# Editing a minibinder against a Flavobacteriaceae sorting domain

## The starting design

The starting design is a helical minibinder of 66 residues that lies against strands and a loop of its target, a secretion system C-terminal sorting domain-containing protein from Flavobacteriaceae (the sequence here may be one domain of it). Every structure and effect described below is computed, and none comes from a measurement.

Target sequence: MVDEFIWTDASTLSTENFENTEFSVYPNPASNGFVNITTASNEAINVSVFDVLGKKVLSQTINNRLNVSSLKSGVYILNLNQNGATTTKKLVIK

Starting binder: SEEDEEVIARLAELIREVLKNRSVETAERALKILREYLERYKDSSIAEWIKIYIEIVEDKLEELKQ

Predicted structure:
């Protein structure tokens, strides 16, 4: 039996908890300069938008509507964070 | 997490190469790498990001084969 145990004690057992809070993003594709983002909670959502090369191009804290009028048409990646729960979505802007 | 950010940065460089080189071979190699990363990180918060990158490369690959 080959067990090499180097890292574990109670203080080092933290894990990255992924919570997939259900977010709805519409319309997608977006064509009117805004995107609705809804969730089961009424709390604010921290939104980061990245281009496909990983550059952050927009950051807003919203309740339910993201203003994307400054973004060129293309494919983007949304990071949505609410109370520590993070979800990633593809956004297409026409 | 810092590891997740480093993985995304590495994969973003891969996407940059796919878009720059515009070759079937580059896109196919990138797709293989992305699928390996998805398997390794399938339970991580970045799995959705990796899936998006796979879609982008698959779309580019289809375009290049036309």
């Amino acid at each position: 039996m080959v067990d090499e145990f180097i890292w574990t004690d109670a203080s080092t057992l933290s894990t990255e908890n992924f919570e997939n809070t259900e977010f709805s993003v519409y319309p997608n594709p977006a064509s009117n300069g805004f995107v609705n983002i809804t969730t089961a909670s009424n709390e604010a959502i921290n939104v980061s938008v990245f281009d496909v090369l990983g550059k952050k191009v927009l950051s807003q804290t919203i309740n339910n509507r993201l203003n994307v009028s400054s973004l060129k048409s293309g494919v983007y990646i949304l990071n949505l964070n609410q109370n520590g729960a993070t979800t990633t979505k593809k956004l297409v802007i026409k | 997490s810092e590891e997740d950010e480093e993985v995304i940065a590495r994969l973003a460089e891969l996407i940059r190469e796919v878009l720059k080189n515009r070759s079937v071979e580059t896109a196919e190699r990138a797709l293989k790498i992305l699928r390996e990363y998805l398997e390794r990180y399938k339970d991580s918060s970045i799995a959705e990001w990796i899936k998006i990158y796979i879609e982008i490369v698959e779309d580019k690959l289809e375009e290049l084969k036309q």

Binder helix 3 supplies most of the interface. Its W49 rests on target F50 and I77, its I52 on target I77, K89 and K90, and its I56 on target V52 and V75. Binder E48 and Y53 hydrogen-bond to the target backbone at T88 and V52, respectively, while binder E55 forms a salt bridge with target K90. From helix 1, A12 and R16 touch L53 in the target loop.

Each mutant is built on and compared with the current lead, initially this design.

## A12→E and I52→W

With A12→E and I52→W, predicted binding is greatly reduced. Binder A12 touches target L53 in the current lead and binder I52 sits on the strands, but the mutant cannot be placed reliably. A charge beside leucine or an oversized ring on the strands could be responsible.

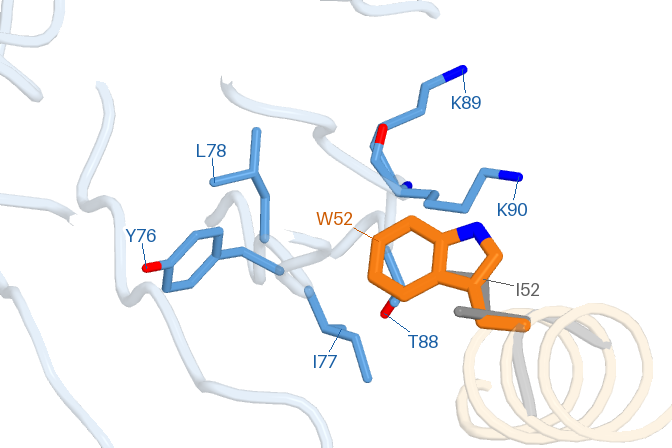
Binder I52→W near target I77, K89 and K90, with the mutant laid onto the earlier pose, the old side chain gray, the new one orange and target residues blue. In every panel, a dashed line is a polar contact in that particular model; a bond that most other predictions lack is treated as absent in the text.

## R16→L and Y53→L

The pair R16→L and Y53→L is predicted to be very harmful. Both original side chains meet the target loop, and no dependable pose emerges without them. Leucine cannot make the tyrosine's hydrogen bond to target V52, a plausible cost, though the arginine edit may also contribute.

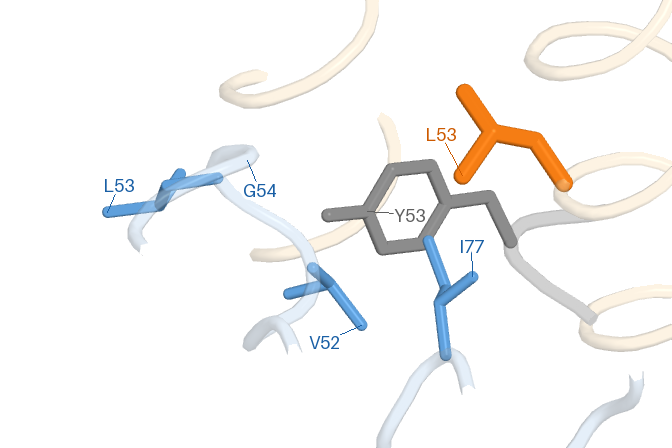
Binder Y53→L beside target V52, L53, G54 and I77.

## W49→M and Y53→V

Computed binding goes down sharply with W49→M and Y53→V. The aromatic rings that cover target F50, I77 and V52 give way to smaller side chains, and the binder's placement becomes uncertain. The loss of that cover and of the tyrosine hydroxyl may both matter.

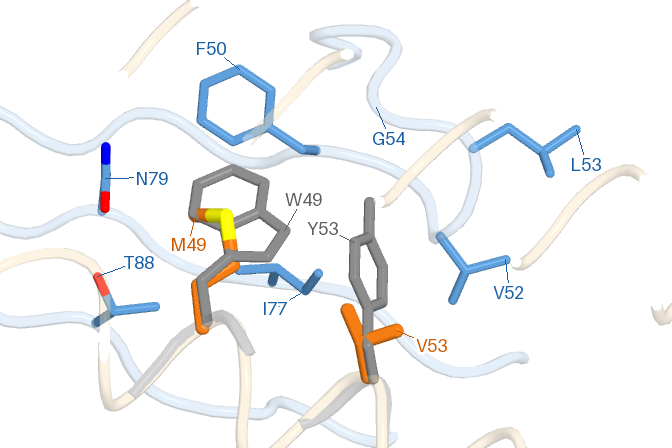
Binder W49→M and Y53→V near target F50, V52 and I77, with the mutant laid onto the earlier pose.

## S45→W and Y53→I

For S45→W with Y53→I, the predicted effect is strongly negative. Binder S45 only grazes target T88, whereas binder Y53 bonds to the loop backbone. With no trustworthy pose to inspect, the missing hydroxyl is a reasonable suspect, but crowding by the tryptophan cannot be excluded.

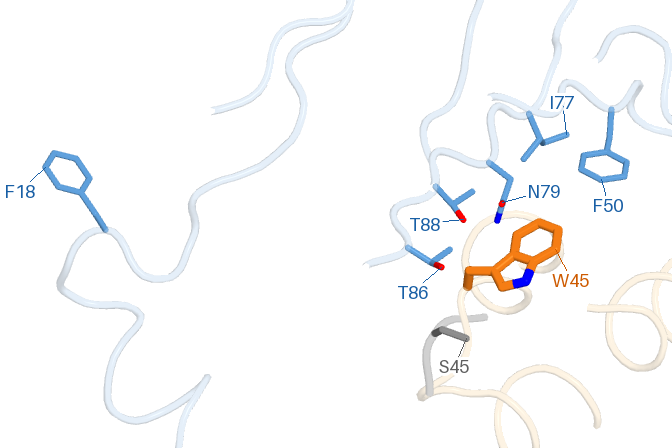
Binder S45→W with target F50, N79, T86 and T88.

## D43→H and E55→D

Predicted binding is improved by D43→H and E55→D, and this mutant becomes the current lead. Binder loop position 43 has no stable target contact before or after. At binder position 55, the shorter aspartate keeps the salt bridge to target K90. The binder shifts, bringing its I15 against target V52 and its I46 against target W7. The new seating may explain the gain, which cannot be assigned to either edit alone.

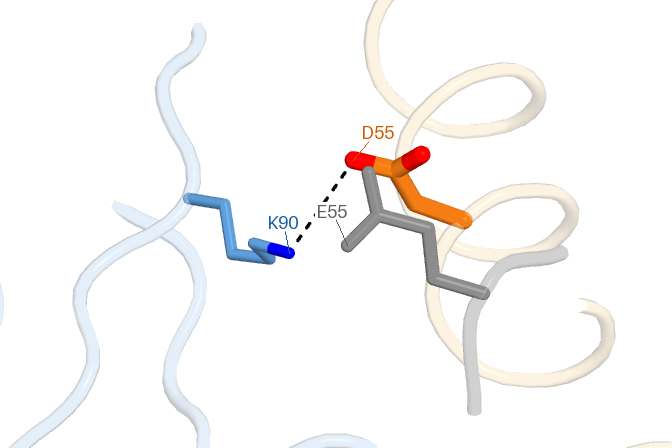
Binder E55→D beside target K90.

## Y53→F

On its own, Y53→F is predicted to be very harmful. The tyrosine touches target V52 and bonds to its backbone, while the phenylalanine lies on target I77. As the pose moves, binder I46 leaves target W7 and binder E48 leaves target T88. Since only a hydroxyl is removed, its hydrogen bond probably helps hold the helix in register.

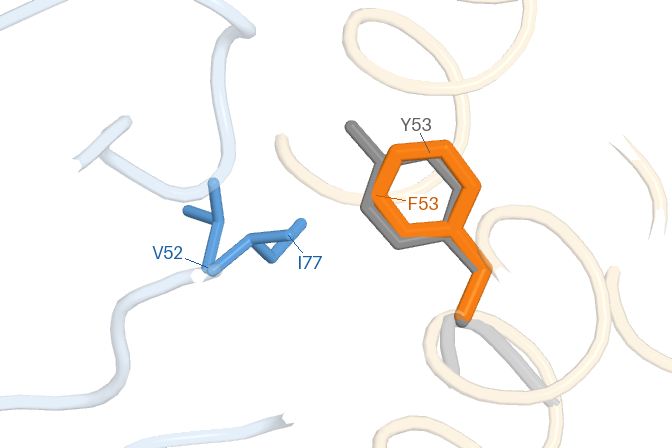
Binder Y53→F near target V52 and I77, with the old binder laid onto the new pose.

## E5→L

The edit E5→L sends computed binding far down. In the current lead this helix 1 glutamate lies against target W7. Leucine finds no lasting contact, the binder moves, and its I46 also parts from W7. A more hydrophobic side chain does not ensure better packing here, although these contacts alone do not explain so large a drop.

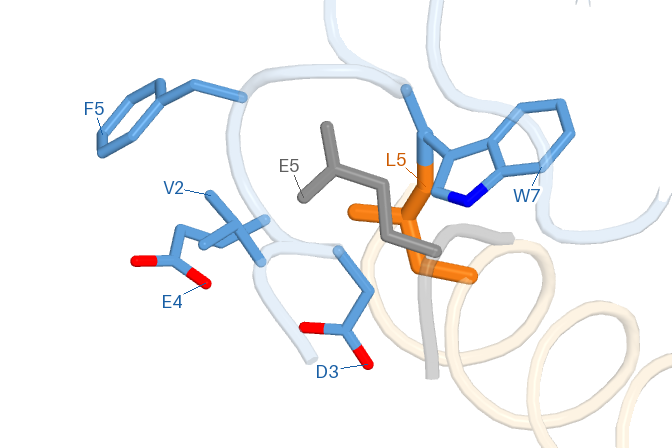
Binder E5→L with target V2, D3, E4, F5 and W7.

## I46→W

Predicted binding is reduced by I46→W. The isoleucine touches target W7, but the tryptophan has no steady partner. In the altered pose, binder A12 and R16 both lose target L53, suggesting that the extra bulk disturbs how helix 1 meets the loop.

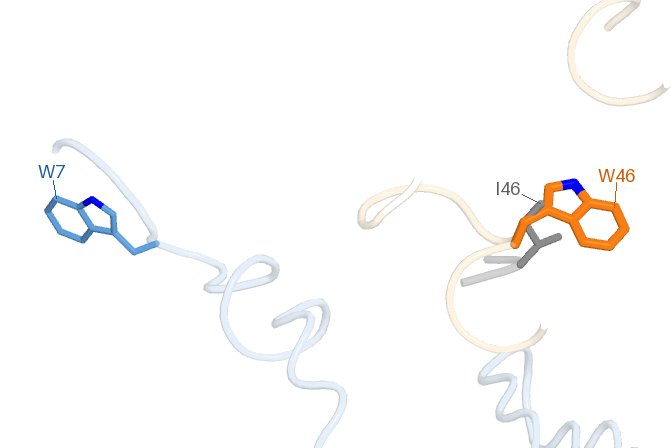
Binder I46→W and target W7.

## W49→Y

The predicted effect of W49→Y is strongly negative. Tryptophan spans target W7, F50 and I77, whereas tyrosine reaches only I77. The pose changes: binder Y53 gains target I77, but binder I46, E48 and I56 lose target W7, T88 and V52, respectively. This hydrophobic patch seems to need the broader indole ring.

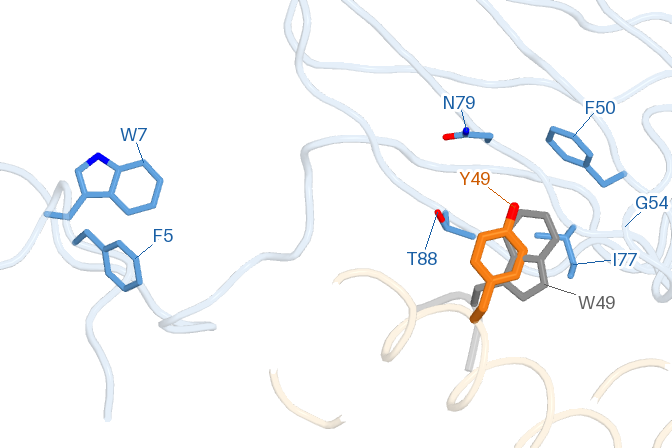
Binder W49→Y among target W7, F50, I77 and T88.

## I52→W

As a single edit, I52→W greatly reduces predicted binding. Isoleucine fits against target I77, K89 and K90, while the tryptophan mutant has no reliable pose. The space between helix and strands is probably too tight for it, which could also account for the earlier result with A12→E.

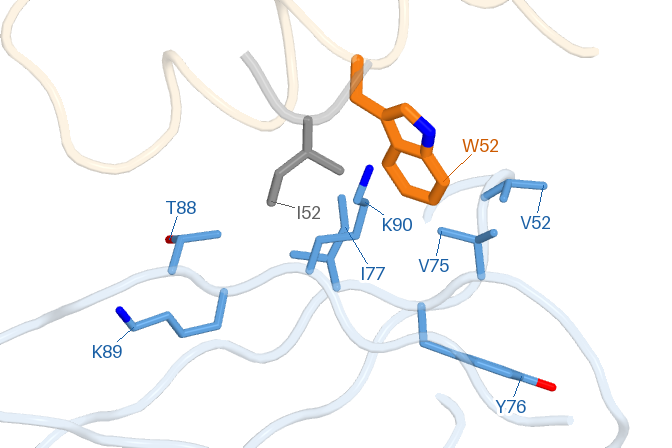
Binder I52→W with target V75, I77, K89 and K90.

## I8→K and E48→Q

Computed binding goes up with I8→K and E48→Q, and both are carried into the current lead. Binder E48 at this stage only rests on target T88; glutamine keeps that contact and adds a backbone hydrogen bond. Its amide can both donate and accept, which may suit an exposed strand backbone.

Binder K8 gives up the isoleucine's contact with target W7. In the shifted pose binder I46 also leaves W7, and binder Y53 gains target I77. Those W7 contacts thus appear dispensable, though the effects of the two edits cannot be separated.

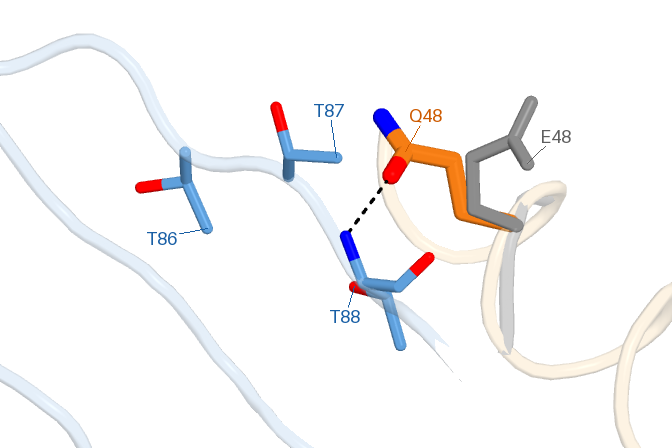
Binder E48→Q beside target T86, T87 and T88, with the old binder laid onto the new pose.

## A12→L and R16→K

Together, A12→L and R16→K are predicted to be harmful. Both positions still touch target L53, although the binder moves. The contacts offer no clear explanation; perhaps the larger leucine changes the spacing between helix 1 and the loop.

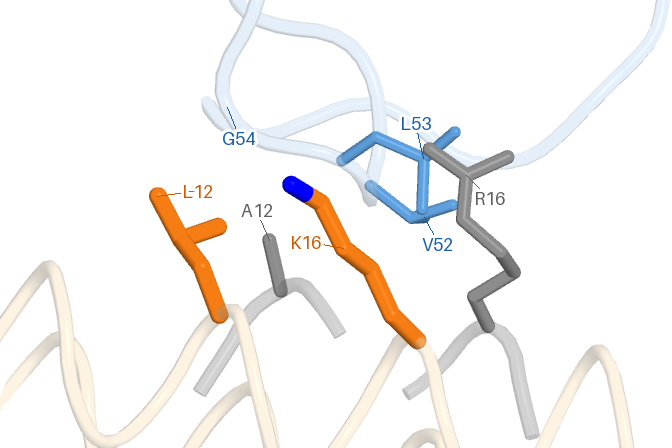
Binder A12→L and R16→K near target V52, L53 and G54.

## Y53→F and I56→L

With Y53→F and I56→L, computed binding goes down steeply. Binder L56 retains the isoleucine's partners, target V52 and V75, in a shifted pose. Binder F53 stays on target I77 but loses both the packing and the hydrogen bond at target V52. Given the earlier result for Y53→F alone, the missing hydroxyl is the likelier cause.

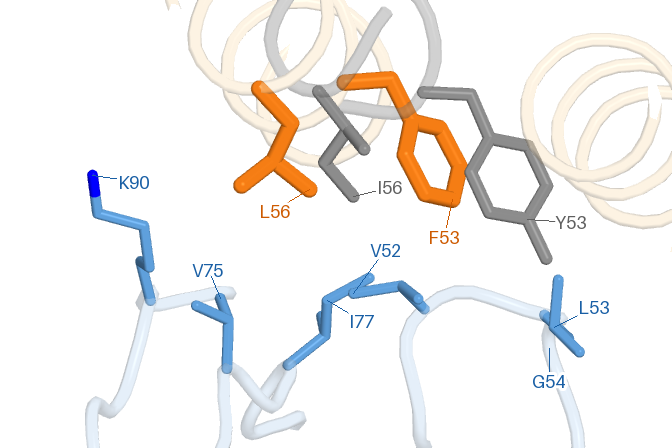
Binder Y53→F and I56→L with target V52, V75, I77 and K90.

## K42→L

Predicted binding is essentially unchanged by K42→L, and the edit is not kept. Neither side chain at this binder loop position holds a contact with the target, which probably explains the indifference.

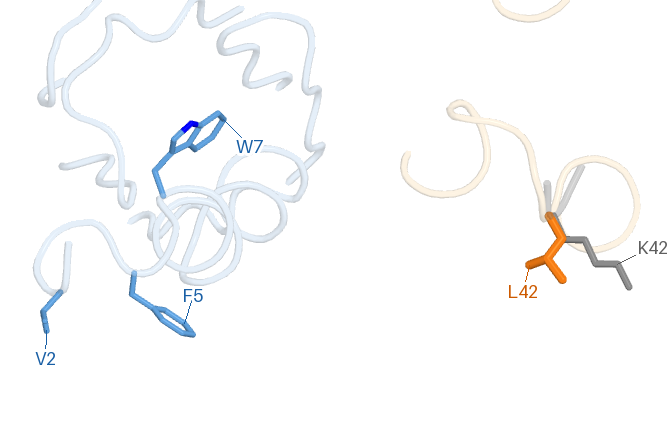
Binder K42→L with target V2, F5 and W7.

## I52→V

The edit I52→V is predicted to be helpful and joins the current lead. Valine touches the same target residues as isoleucine: I77, T88, K89 and K90. Nearby, binder Q48 gains a hydrogen bond to the backbone of target T86, and binder D55 and I56 now press against target K90. Removing one carbon may let the helix settle closer to the strands, consistent with the result for tryptophan here.

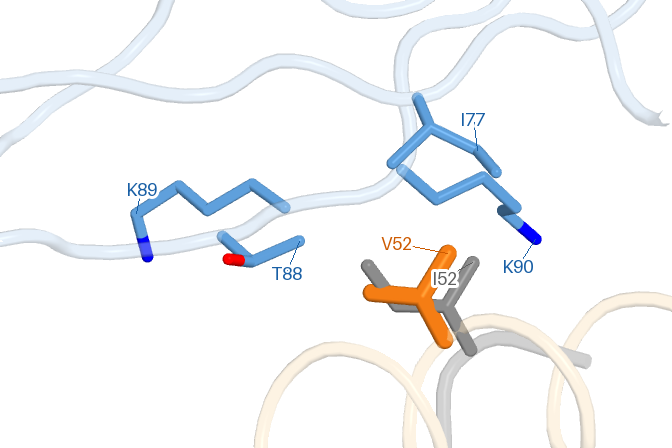
Binder I52→V against target I77, T88, K89 and K90.

## I15→R and S45→P

Combining I15→R with S45→P has a strongly negative predicted effect. Binder I15 touches target V52; arginine touches both target V52 and L53 and bonds to their backbone. However, binder Y53 loses its own bond to target V52, so the arginine may be displacing a more valuable interaction. Binder position 45 has no steady contact either way, but proline could also disturb helix 3.

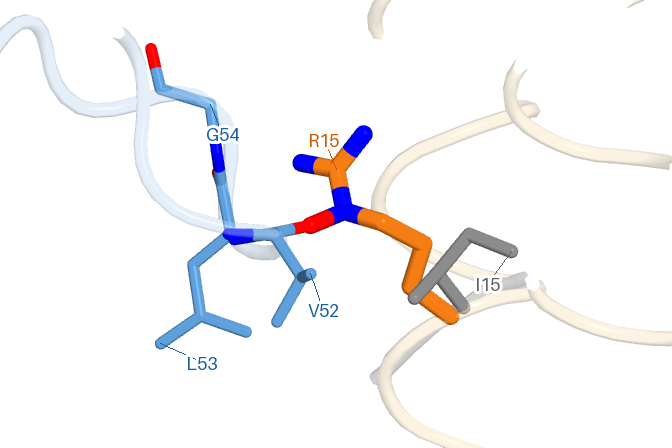
Binder I15→R beside target V52, L53 and G54.

## The final design

The best design carries I8→K, D43→H, E48→Q, I52→V and E55→D. Its predicted binding is greatly improved over the start, and its interface is modelled with confidence.

Final binder: SEEDEEVKARLAELIREVLKNRSVETAERALKILREYLERYKHSSIAQWIKVYIDIVEDKLEELKQ

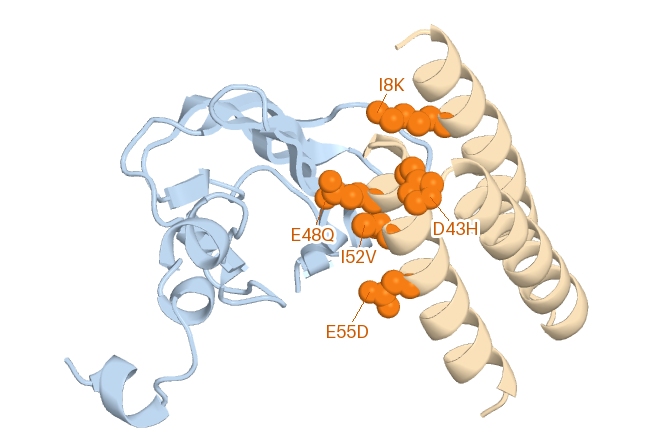
The whole final complex, with the target pale blue, the binder pale orange and side chains that differ from the start as orange spheres.

## What this target wants from a binder

The predictions favor an interface carried by helix 3. They prefer tryptophan at binder position 49 over target F50 and I77, and a compact hydrophobic residue such as valine at binder position 52. At binder position 53 they favor tyrosine, whose hydroxyl reaches the backbone of target V52; every mutant lacking it fares much worse.

Around this core, the favored model has binder Q48 bonding to the backbone of target T86 and T88, binder I56 lying on target V75 and K90, and the acidic binder D55 and D59 pairing with target K90. The support for Q48 and D55 comes from paired edits, and D59 is untested. On helix 1, the predictions favor keeping A12, I15 and R16 against the target loop, and glutamate over leucine at position 5.

They argue against tryptophan at binder positions 46 or 52, a smaller side chain at 49, and new loop contacts that come at the expense of the hydrogen bond from binder Y53.